The surface covered by this binder was a largely helical face of a phytoene/squalene synthase family protein from Flavobacteriales, a stretch of hydrophobic side chains bordered by charged residues and short loops. The structures and binding outcomes that follow were all computed, and none was checked by experiment.

Target: MKEIFDIVSYRSSEITTKLYSTSFSLGIKALDRELHKPIYAIYGFVRLADEIVDTFHNFDKETLLSKFKHDTHESIKDKISLNPILNSFQDVVNSYNIDLDLVDTF

Starting binder: DEKYRRYLELFLILALLFLQFLAELARFRKEGPSDEEFREAVREELVEWQERVREVVKEFDPEDDEHFLILDAMFIAAYEEYEDDEDDEEQ

Predicted starting complex, target first:
């Protein structure tokens, strides 16, 4: 069941990336295939954060951003998130041992 | 695994800094600059950003420009998305 959810999570990040930019999605295909899924996961995370700042202006941005930061850290610690975008992102961070200081920068 | 970790960390760093760049421009936009002042600020920041990208990519993979081209395409796509939204609203 977690394996299927992880598949759904990475597909959600891929779909998110492709919906926001066709040119960026085509660029990803020129990278080594092993980088495709991780790059989609990272970009989906960045785009979600960007929507909080720029797109969701009819909502409470400070509360949404604070929750997003908290959920990001919790997902990495717990090695799972019910948010598919955060779930694929945490899987990349944990699988590749990405420096947590970089994640804390945002 | 080590090779991919470095590329993914590079990508994450640049993506987060690019998000910060977009947030700073959005904040400057709210201050009420003229359209010309805003476009000049965007141009100046993009030049500095692209130079930083070139430096970081060359440190990580000096043999190949392919990853630089991909990272550059990511920023172009993100910027084009920003421009398309504004153009659609004015039309």
């Amino acid at each position: 069941m977690k394996e299927i959810f992880d598949i759904v999570s990475y597909r959600s990040s891929e779909i998110t990336t492709k919906l926001y930019s066709t040119s960026f999605s085509l660029g990803i295909k020129a990278l080594d295939r092993e980088l495709h899924k991780p790059i989609y996961a990272i970009y989906g995370f960045v785009r979600l954060a960007d929507e909080i700042v720029d797109t969701f202006h009819n909502f409470d941005k400070e509360t949404l951003l604070s929750k997003f930061k908290h959920d990001t850290h919790e997902s990495i610690k717990d090695k799972i998130s019910l948010n598919p975008i955060l779930n694929s992102f945490q899987d990349v961070v944990n699988s590749y041992n990405i420096d947590l200081d970089l994640v804390d920068t945002f | 695994d080590e090779k991919y970790r470095r590329y993914l960390e590079l990508f994450l760093i640049l993506a987060l800094l690019f998000l910060q760049f977009l947030a700073e421009l959005a904040r400057f936009r709210k201050e009420g600059p003229s359209d010309e002042e805003f476009r000049e600020a965007v141009r100046e920041e993009l030049v500095e950003w692209q130079e930083r990208v070139r430096e970081v990519v060359k440190e990580f993979d000096p043999e190949d420009d392919e990853h630089f081209l991909i990272l550059d395409a990511m920023f172009i796509a993100a910027y084009e998305e920003y421009e398309d939204d504004e153009d659609d609203e004015e039309q």

The 91-residue minibinder laid its first helix along this face, with its third helix alongside. Each step edited the parent, meaning the best design up to that point.

The first step was p.Leu8Phe/p.Ala78Arg. Binder Leu8 sat among target Leu35, Pro38, Ile39, Ile42 and Tyr96, while Ala78 grazed target Tyr43. Of the two designs, the parent was predicted to be much the better binder. The variant could not be placed reliably. A phenyl ring may have overfilled the pocket, though the bulky arginine could also have interfered.

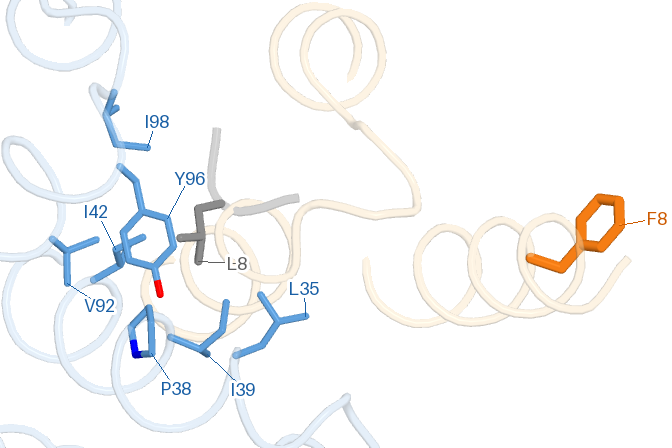
Binder p.Leu8Phe overlaid on the parent's pose near target Leu35, Ile39 and Tyr96, with the old side chain gray, the new one orange and target residues blue. The close-ups each come from a single predicted structure, whose polar contacts are dashed; the text follows the consensus of the predictions, so the two can differ.

Next came p.Tyr4Lys/p.Arg5Phe. Binder Tyr4 lay against target Asp32, Glu34, Leu35 and Tyr96, and Arg5 also leaned on Tyr96. Predicted binding suffered badly, and no dependable pose emerged. Lysine might seem suited to the nearby acids, but it probably could not replace the ring's broad contact, and the edit next door may have added to the damage.

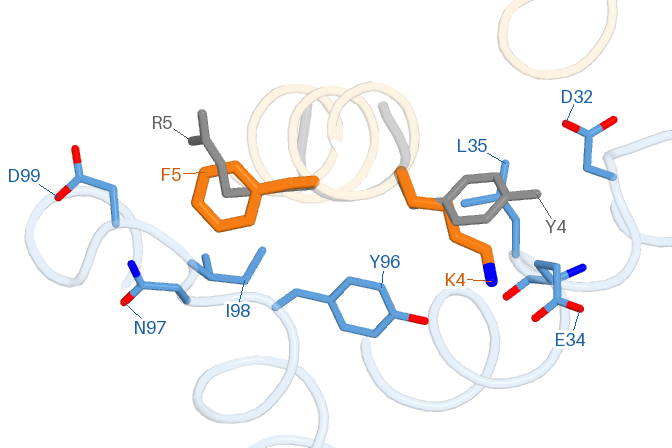
Binder p.Tyr4Lys/p.Arg5Phe overlaid on the parent's pose near target Asp32, Glu34, Leu35 and Tyr96.

In p.Phe11His/p.Leu19Gly, binder Phe11 had touched target Phe24, Ile39, Ile42 and Tyr43, and Leu19 had touched target Ala49 and Asp50. The pair was computed to be about neutral for binding, and the parent stayed. His11 kept Ile39 and Tyr43 and hydrogen-bonded to the latter, while Gly19 hardly reached Asp50. That bond, with fresh contacts from binder Ala15, Leu16 and Phe18, may have offset the lost packing.

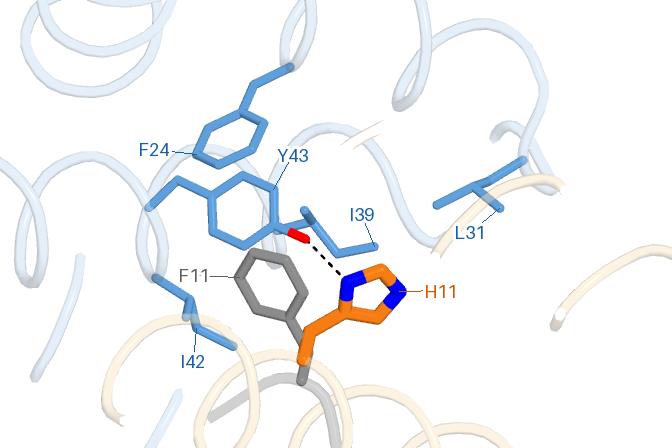
Binder p.Phe11His beside target Phe24, Ile39, Ile42 and Tyr43.

The step p.Leu22Gln/p.Leu71Ile replaced binder Leu22, which brushed target Asp50, and Leu71, which had no lasting target contact. The model indicated a much stronger interface, and this variant became the parent. Gln22 hydrogen-bonded to target Arg47, an amide plausibly suiting that charged patch better than leucine. Ile71 made no steady contact, yet binder Tyr4 and His67 gained hydrogen bonds to target Asp32, so a subtle repacking may also have contributed.

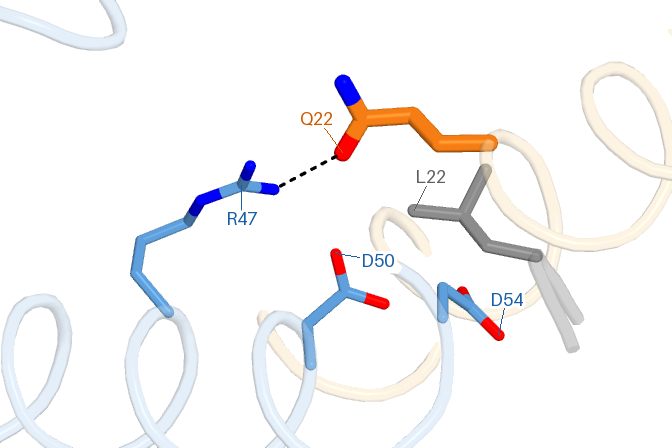
Binder p.Leu22Gln beside target Arg47, Asp50 and Asp54.

Then came p.Glu9Gln/p.Leu16Gln/p.Leu19Val/p.His67Gln. Binder Glu9 touched target Ile98 and Leu102 and bonded to the Asp99 backbone. Leu16 met target Phe106, Leu19 met Val46 and Asp50, and His67 lay on Leu31 while hydrogen-bonding to Asp32. The variant was expected to grip more tightly, and all four edits were carried forward.

Gln9 kept its contacts while shedding a negative charge near target Asp99. Gln16 touched target Val46 and hydrogen-bonded to Thr105 and the Leu102 backbone, while Val19 added Arg47 and Gln67 added Leu35. Glutamine's ability to pack and hydrogen-bond at once probably helped, though no edit could be credited alone.

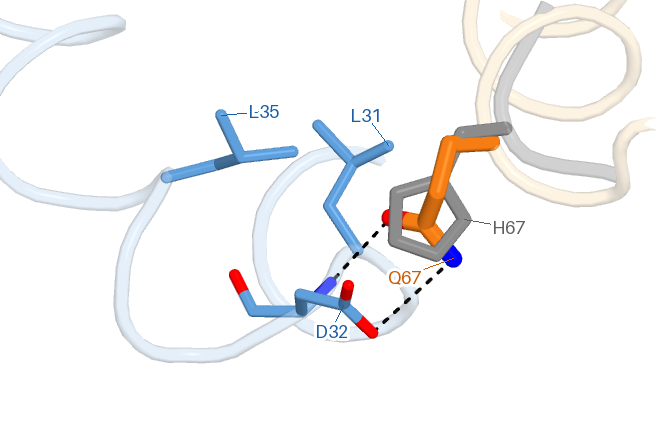
Binder p.His67Gln beside target Leu31, Asp32 and Leu35.

The step p.Gln9Lys/p.Gln16Val revisited two of those binder glutamines, which bonded to the target's Asp99 backbone and to its Leu102 backbone and Thr105, respectively. Between parent and variant, the prediction heavily favored the parent. The variant had no trustworthy pose. Valine has no side-chain hydrogen-bonding group, and lysine can donate but not accept, so either may have broken an anchor.

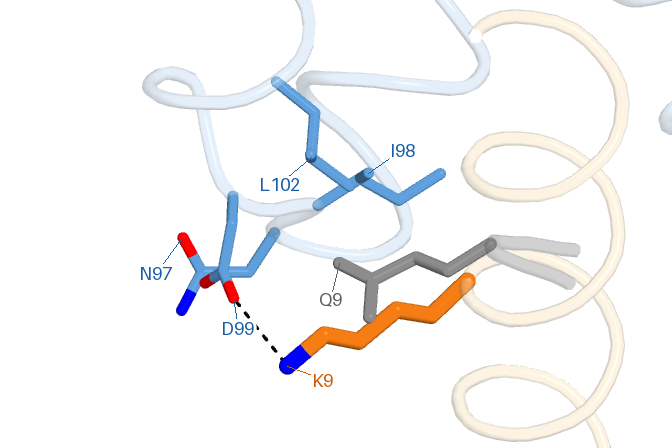
Binder p.Gln9Lys beside target Ile98, Asp99 and Leu102.

With p.Lys30Arg/p.Ile71Trp, the binder residues replaced were Lys30, which skimmed target Asp54 and His57, and Ile71, now resting on target Leu31. Modelled binding suffered. Arg30 formed a salt bridge with Asp54 and Trp71 still met Leu31, but binder Tyr4 lost its hydrogen bond to target Asp32 and Gln67 its packing there. The large indole may have disturbed that corner.

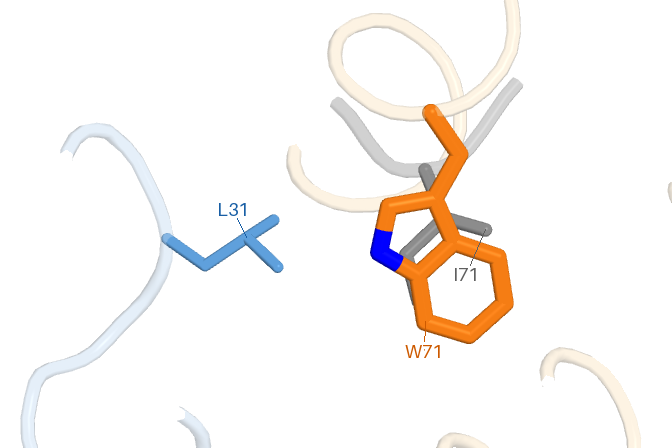
Binder p.Ile71Trp beside target Leu31.

In p.Ala15Leu/p.Val42Ala, binder Ala15 faced target Tyr43 and Val46, whereas binder Val42, in the second helix, had no regular target contact. This was a predicted gain for binding, and it became the parent. Leu15 met the same partners, presumably filling the hydrophobic space more fully, and binder Phe18 gained contact with target Phe24. Ala42 stayed off the interface, although an indirect contribution remained possible.

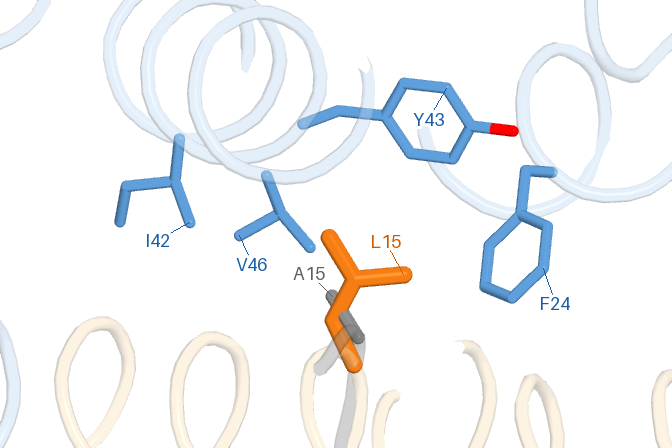
Binder p.Ala15Leu beside target Phe24, Ile42, Tyr43 and Val46.

The next step was p.Tyr4Thr/p.Leu15Ala/p.Lys30Arg/p.Ala78Ser. Binder Tyr4 now hydrogen-bonded to target Asp32 and Glu34, Leu15 covered Tyr43 and Val46, Lys30 bonded to His57, and Ala78 touched Phe24. The model pointed to a weaker interface. Thr4 kept Leu35 and Tyr96 but reached neither acid, Ala15 lost Tyr43, and Ser78 left Phe24. Arg30 again paired with target Asp54, apparently too little to repay those losses.

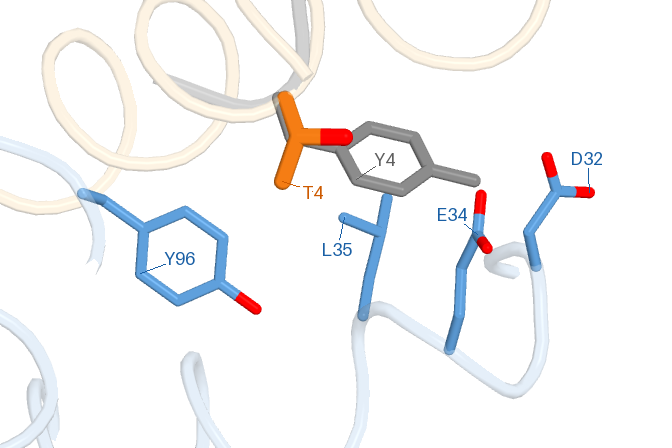
Binder p.Tyr4Thr beside target Asp32, Glu34, Leu35 and Tyr96.

In p.Gln16Asn/p.Ile71Val, each side chain lost a carbon. Binder Gln16 had spanned target Val46, Leu102 and Thr105, while Ile71 only grazed target Leu31. The variant was predicted to hold on far more loosely. Asn16 kept the Thr105 bond but lost Val46 and the Leu102 backbone, suggesting that reach mattered. Val71 still grazed Leu31, though binder Gln67 slipped off target Leu35.

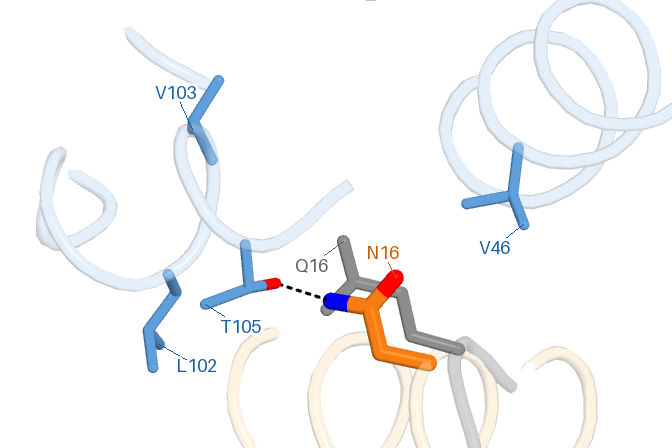
Binder p.Gln16Asn beside target Val46, Leu102 and Thr105.

The step p.Tyr4Thr/p.Met74Ala removed the binder tyrosine bonded to target Asp32 and Glu34, and a methionine lying across target Phe24, Gly27 and Ile28. The parent was computed to be the better binder by a wide margin. Thr4 again missed both acids, Ala74 retained only Gly27, and binder Leu8 lost target Leu35. Trimming both contacting helices together probably explained the size of the drop.

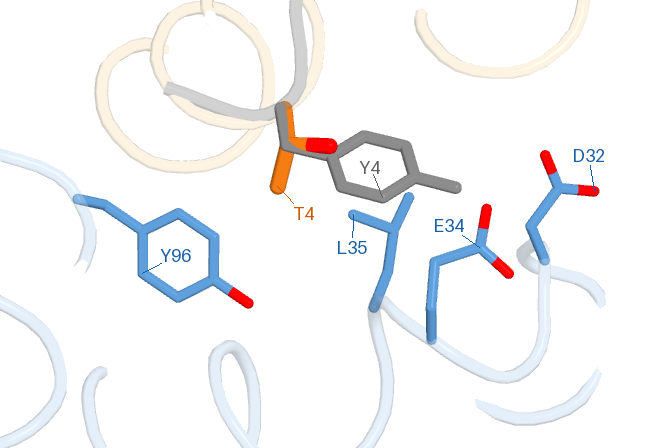
Binder p.Tyr4Thr with target Asp32, Glu34, Leu35 and Tyr96 around it.

The step p.Leu10Ala/p.Phe60Tyr changed two binder residues with no persistent target contact. Binding was predicted to suffer. Ala10 remained clear of the target, Tyr60 just reached target Leu102, and binder Phe11 lost target Tyr43. The contacts explained little, but the original residues may have supported the binder's own fold.

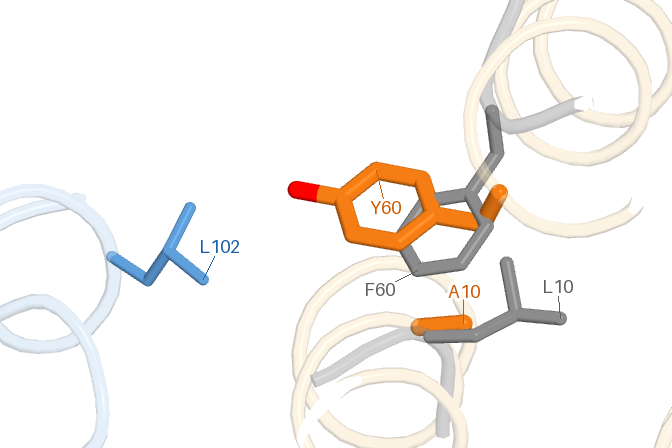
Binder p.Leu10Ala/p.Phe60Tyr with target Leu102.

In p.Tyr7Leu/p.Arg43Gln, binder Tyr7 had rested on target Leu35, and binder Arg43 had no steady target partner. The pair was a modelled loss for binding. Leu7 scarcely reached Leu35, and Gln43 stayed away from the target. Binder Phe11 also lost target Tyr43, and Met74 lost Ile28, so the smaller side chain at 7 may have loosened the surrounding packing.

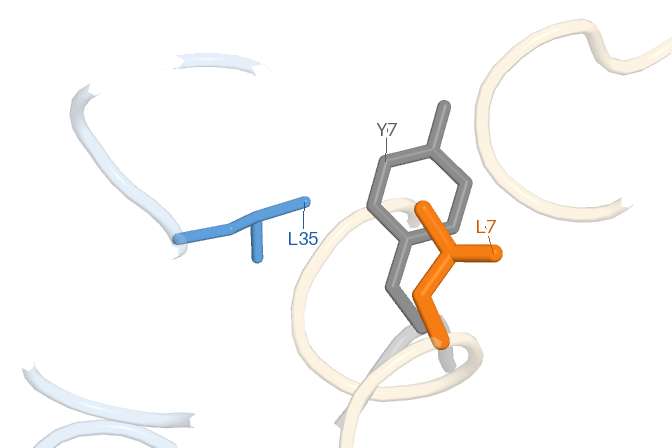
Binder p.Tyr7Leu beside target Leu35.

Then came p.Tyr7Trp/p.Ile13Val/p.Val19Leu/p.Ile71Val. Binder Tyr7 touched target Leu35, Ile13 touched Leu102, Val19 touched Val46 and Asp50, and Ile71 grazed Leu31. The model reported a greatly weakened interface. The first three positions kept their partners and Leu19 added target Arg47, while Val71 lost contact. Binder Gln22, however, lost its hydrogen bond to Arg47, perhaps crowded by the longer leucine. Binder Phe11 and Gln67 also lost packing, leaving no single culprit.

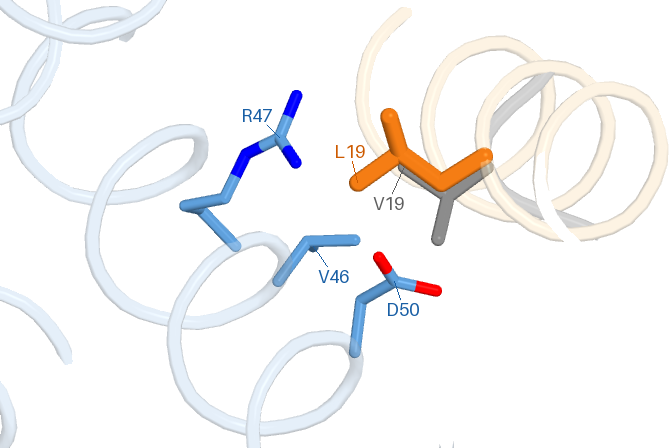
Binder p.Val19Leu beside target Val46, Arg47 and Asp50.

The step p.Tyr7Leu/p.Met74Ala paired edits to binder Tyr7, on target Leu35, and Met74, on target Phe24, Gly27 and Ile28. A looser grip than the parent's was predicted. Leu7 again made only glancing contact, and Ala74 kept just Phe24. The drop was milder than with p.Tyr4Thr/p.Met74Ala, suggesting that Tyr4 was the costlier tyrosine to give up.

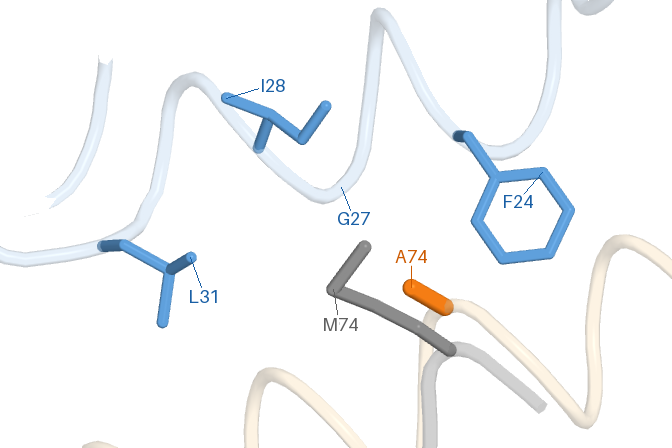
Binder p.Met74Ala beside target Phe24, Gly27, Ile28 and Leu31.

In p.Tyr7Trp/p.Leu8Asn/p.Leu12His/p.Ile70Val, binder Tyr7 had met target Leu35, Leu8 had filled the pocket between Leu35, Ile42 and Tyr96, Leu12 had touched Ile42 and Leu102, and Ile70 had touched Ala30 and Leu31. Of the two designs, the parent was by far the better predicted binder. The variant found no convincing placement, most plausibly because polar groups at 8 and 12 would be costly to bury against hydrophobic residues.

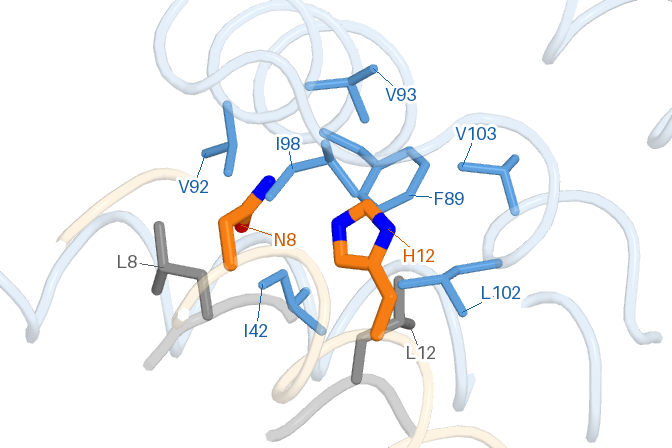
Binder p.Leu8Asn/p.Leu12His overlaid on the parent's pose near target Ile42, Phe89, Ile98 and Leu102.

The step p.Arg5Ile/p.Leu8Thr replaced binder Arg5, which lay on target Tyr96 and Asn97 and bonded to the Asn97 backbone, along with the pocket-filling Leu8. Computed binding suffered. Ile5 kept only Tyr96, Thr8 lost Leu35 and Ile39, and binder Gln9 lost target Ile98 and its bond to the Asp99 backbone. Threonine probably underfilled the pocket, while isoleucine could not hydrogen-bond to the loop.

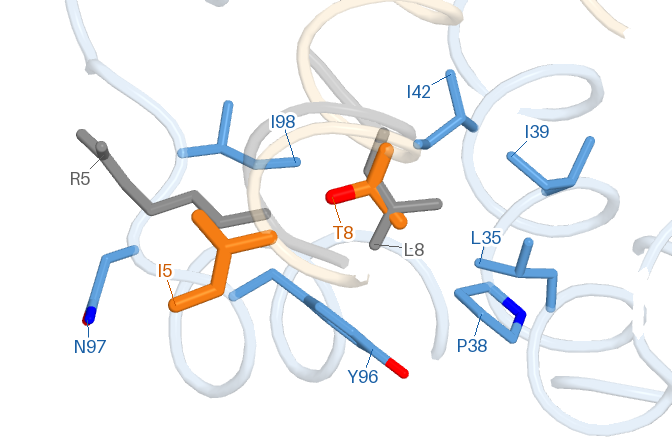
Binder p.Arg5Ile/p.Leu8Thr beside target Leu35, Ile39, Tyr96 and Asn97.

In p.Gln9Ala/p.Phe18Leu/p.Gln67Phe/p.Glu81Leu, binder Gln9 had bonded to the target's Asp99 backbone, Phe18 had touched Phe24, Gln67 had bonded to Asp32, and Glu81 to Ser23. The combination was a large predicted loss for binding. Ala9 only brushed target Leu102, and the other new residues made no lasting contact. Binder Glu66 also came close to the like-charged target Asp32. Stripping polar anchors from several edges was the likely cause.

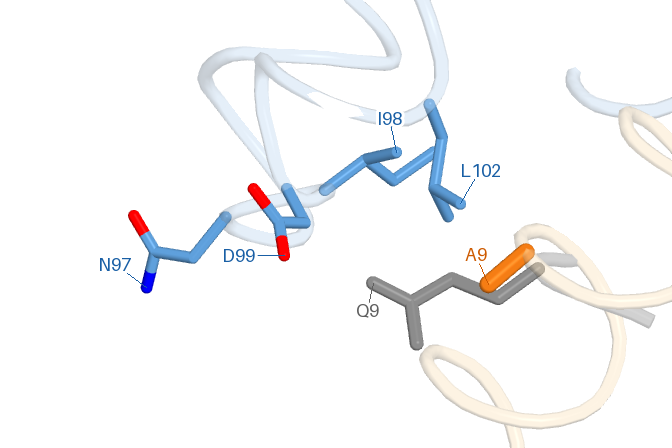
Binder p.Gln9Ala beside target Ile98, Asp99 and Leu102.

The best design overall carried p.Glu9Gln/p.Ala15Leu/p.Leu16Gln/p.Leu19Val/p.Leu22Gln/p.Val42Ala/p.His67Gln/p.Leu71Ile. Its interface was modelled with confidence, and it was predicted to bind far better than the starting design.

Final binder: DEKYRRYLQLFLILLQLFVQFQAELARFRKEGPSDEEFREAAREELVEWQERVREVVKEFDPEDDEQFLIIDAMFIAAYEEYEDDEDDEEQ

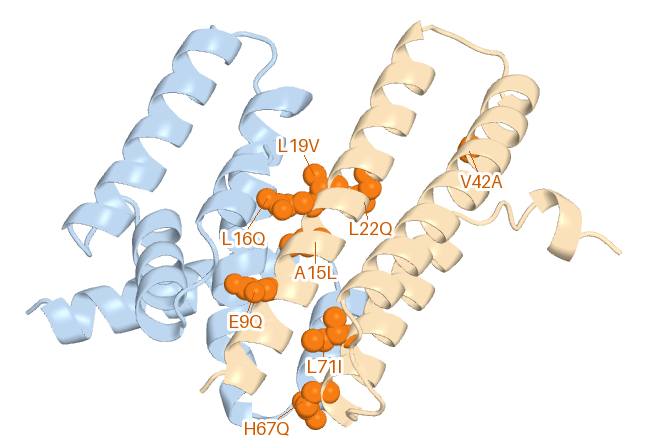
The final complex, with the target pale blue, the binder pale orange and side chains that differ from the start as orange spheres.

Since every step combined edits, the lessons about single positions remain inferences. The predictions favored a well-fitted hydrophobic center: binder Leu8 in the pocket of target Leu35, Pro38, Ile39, Ile42 and Tyr96, Leu12 against Ile42 and Leu102, and Leu15 over Tyr43 and Val46. Binder Tyr7 covered target Leu35, and Met74 spanned Phe24 to Ile28. Position 11 accepted either phenylalanine or, alongside Gly19, histidine.

Around that center, the predictions favored polar side chains long enough to reach their partners. These were binder Tyr4 for target Asp32 and Glu34, Arg5 and Gln9 for the Asn97 and Asp99 backbones, Gln16 for the Leu102 backbone and Thr105, Gln22 for Arg47, and Gln67 for Asp32. They disfavored designs that enlarged Leu8 or made it polar, shortened the hydrogen-bonding residues, trimmed Tyr7 or Met74, or swapped Ile71 for valine or tryptophan, and an added salt bridge to target Asp54 did not make up for contacts lost elsewhere.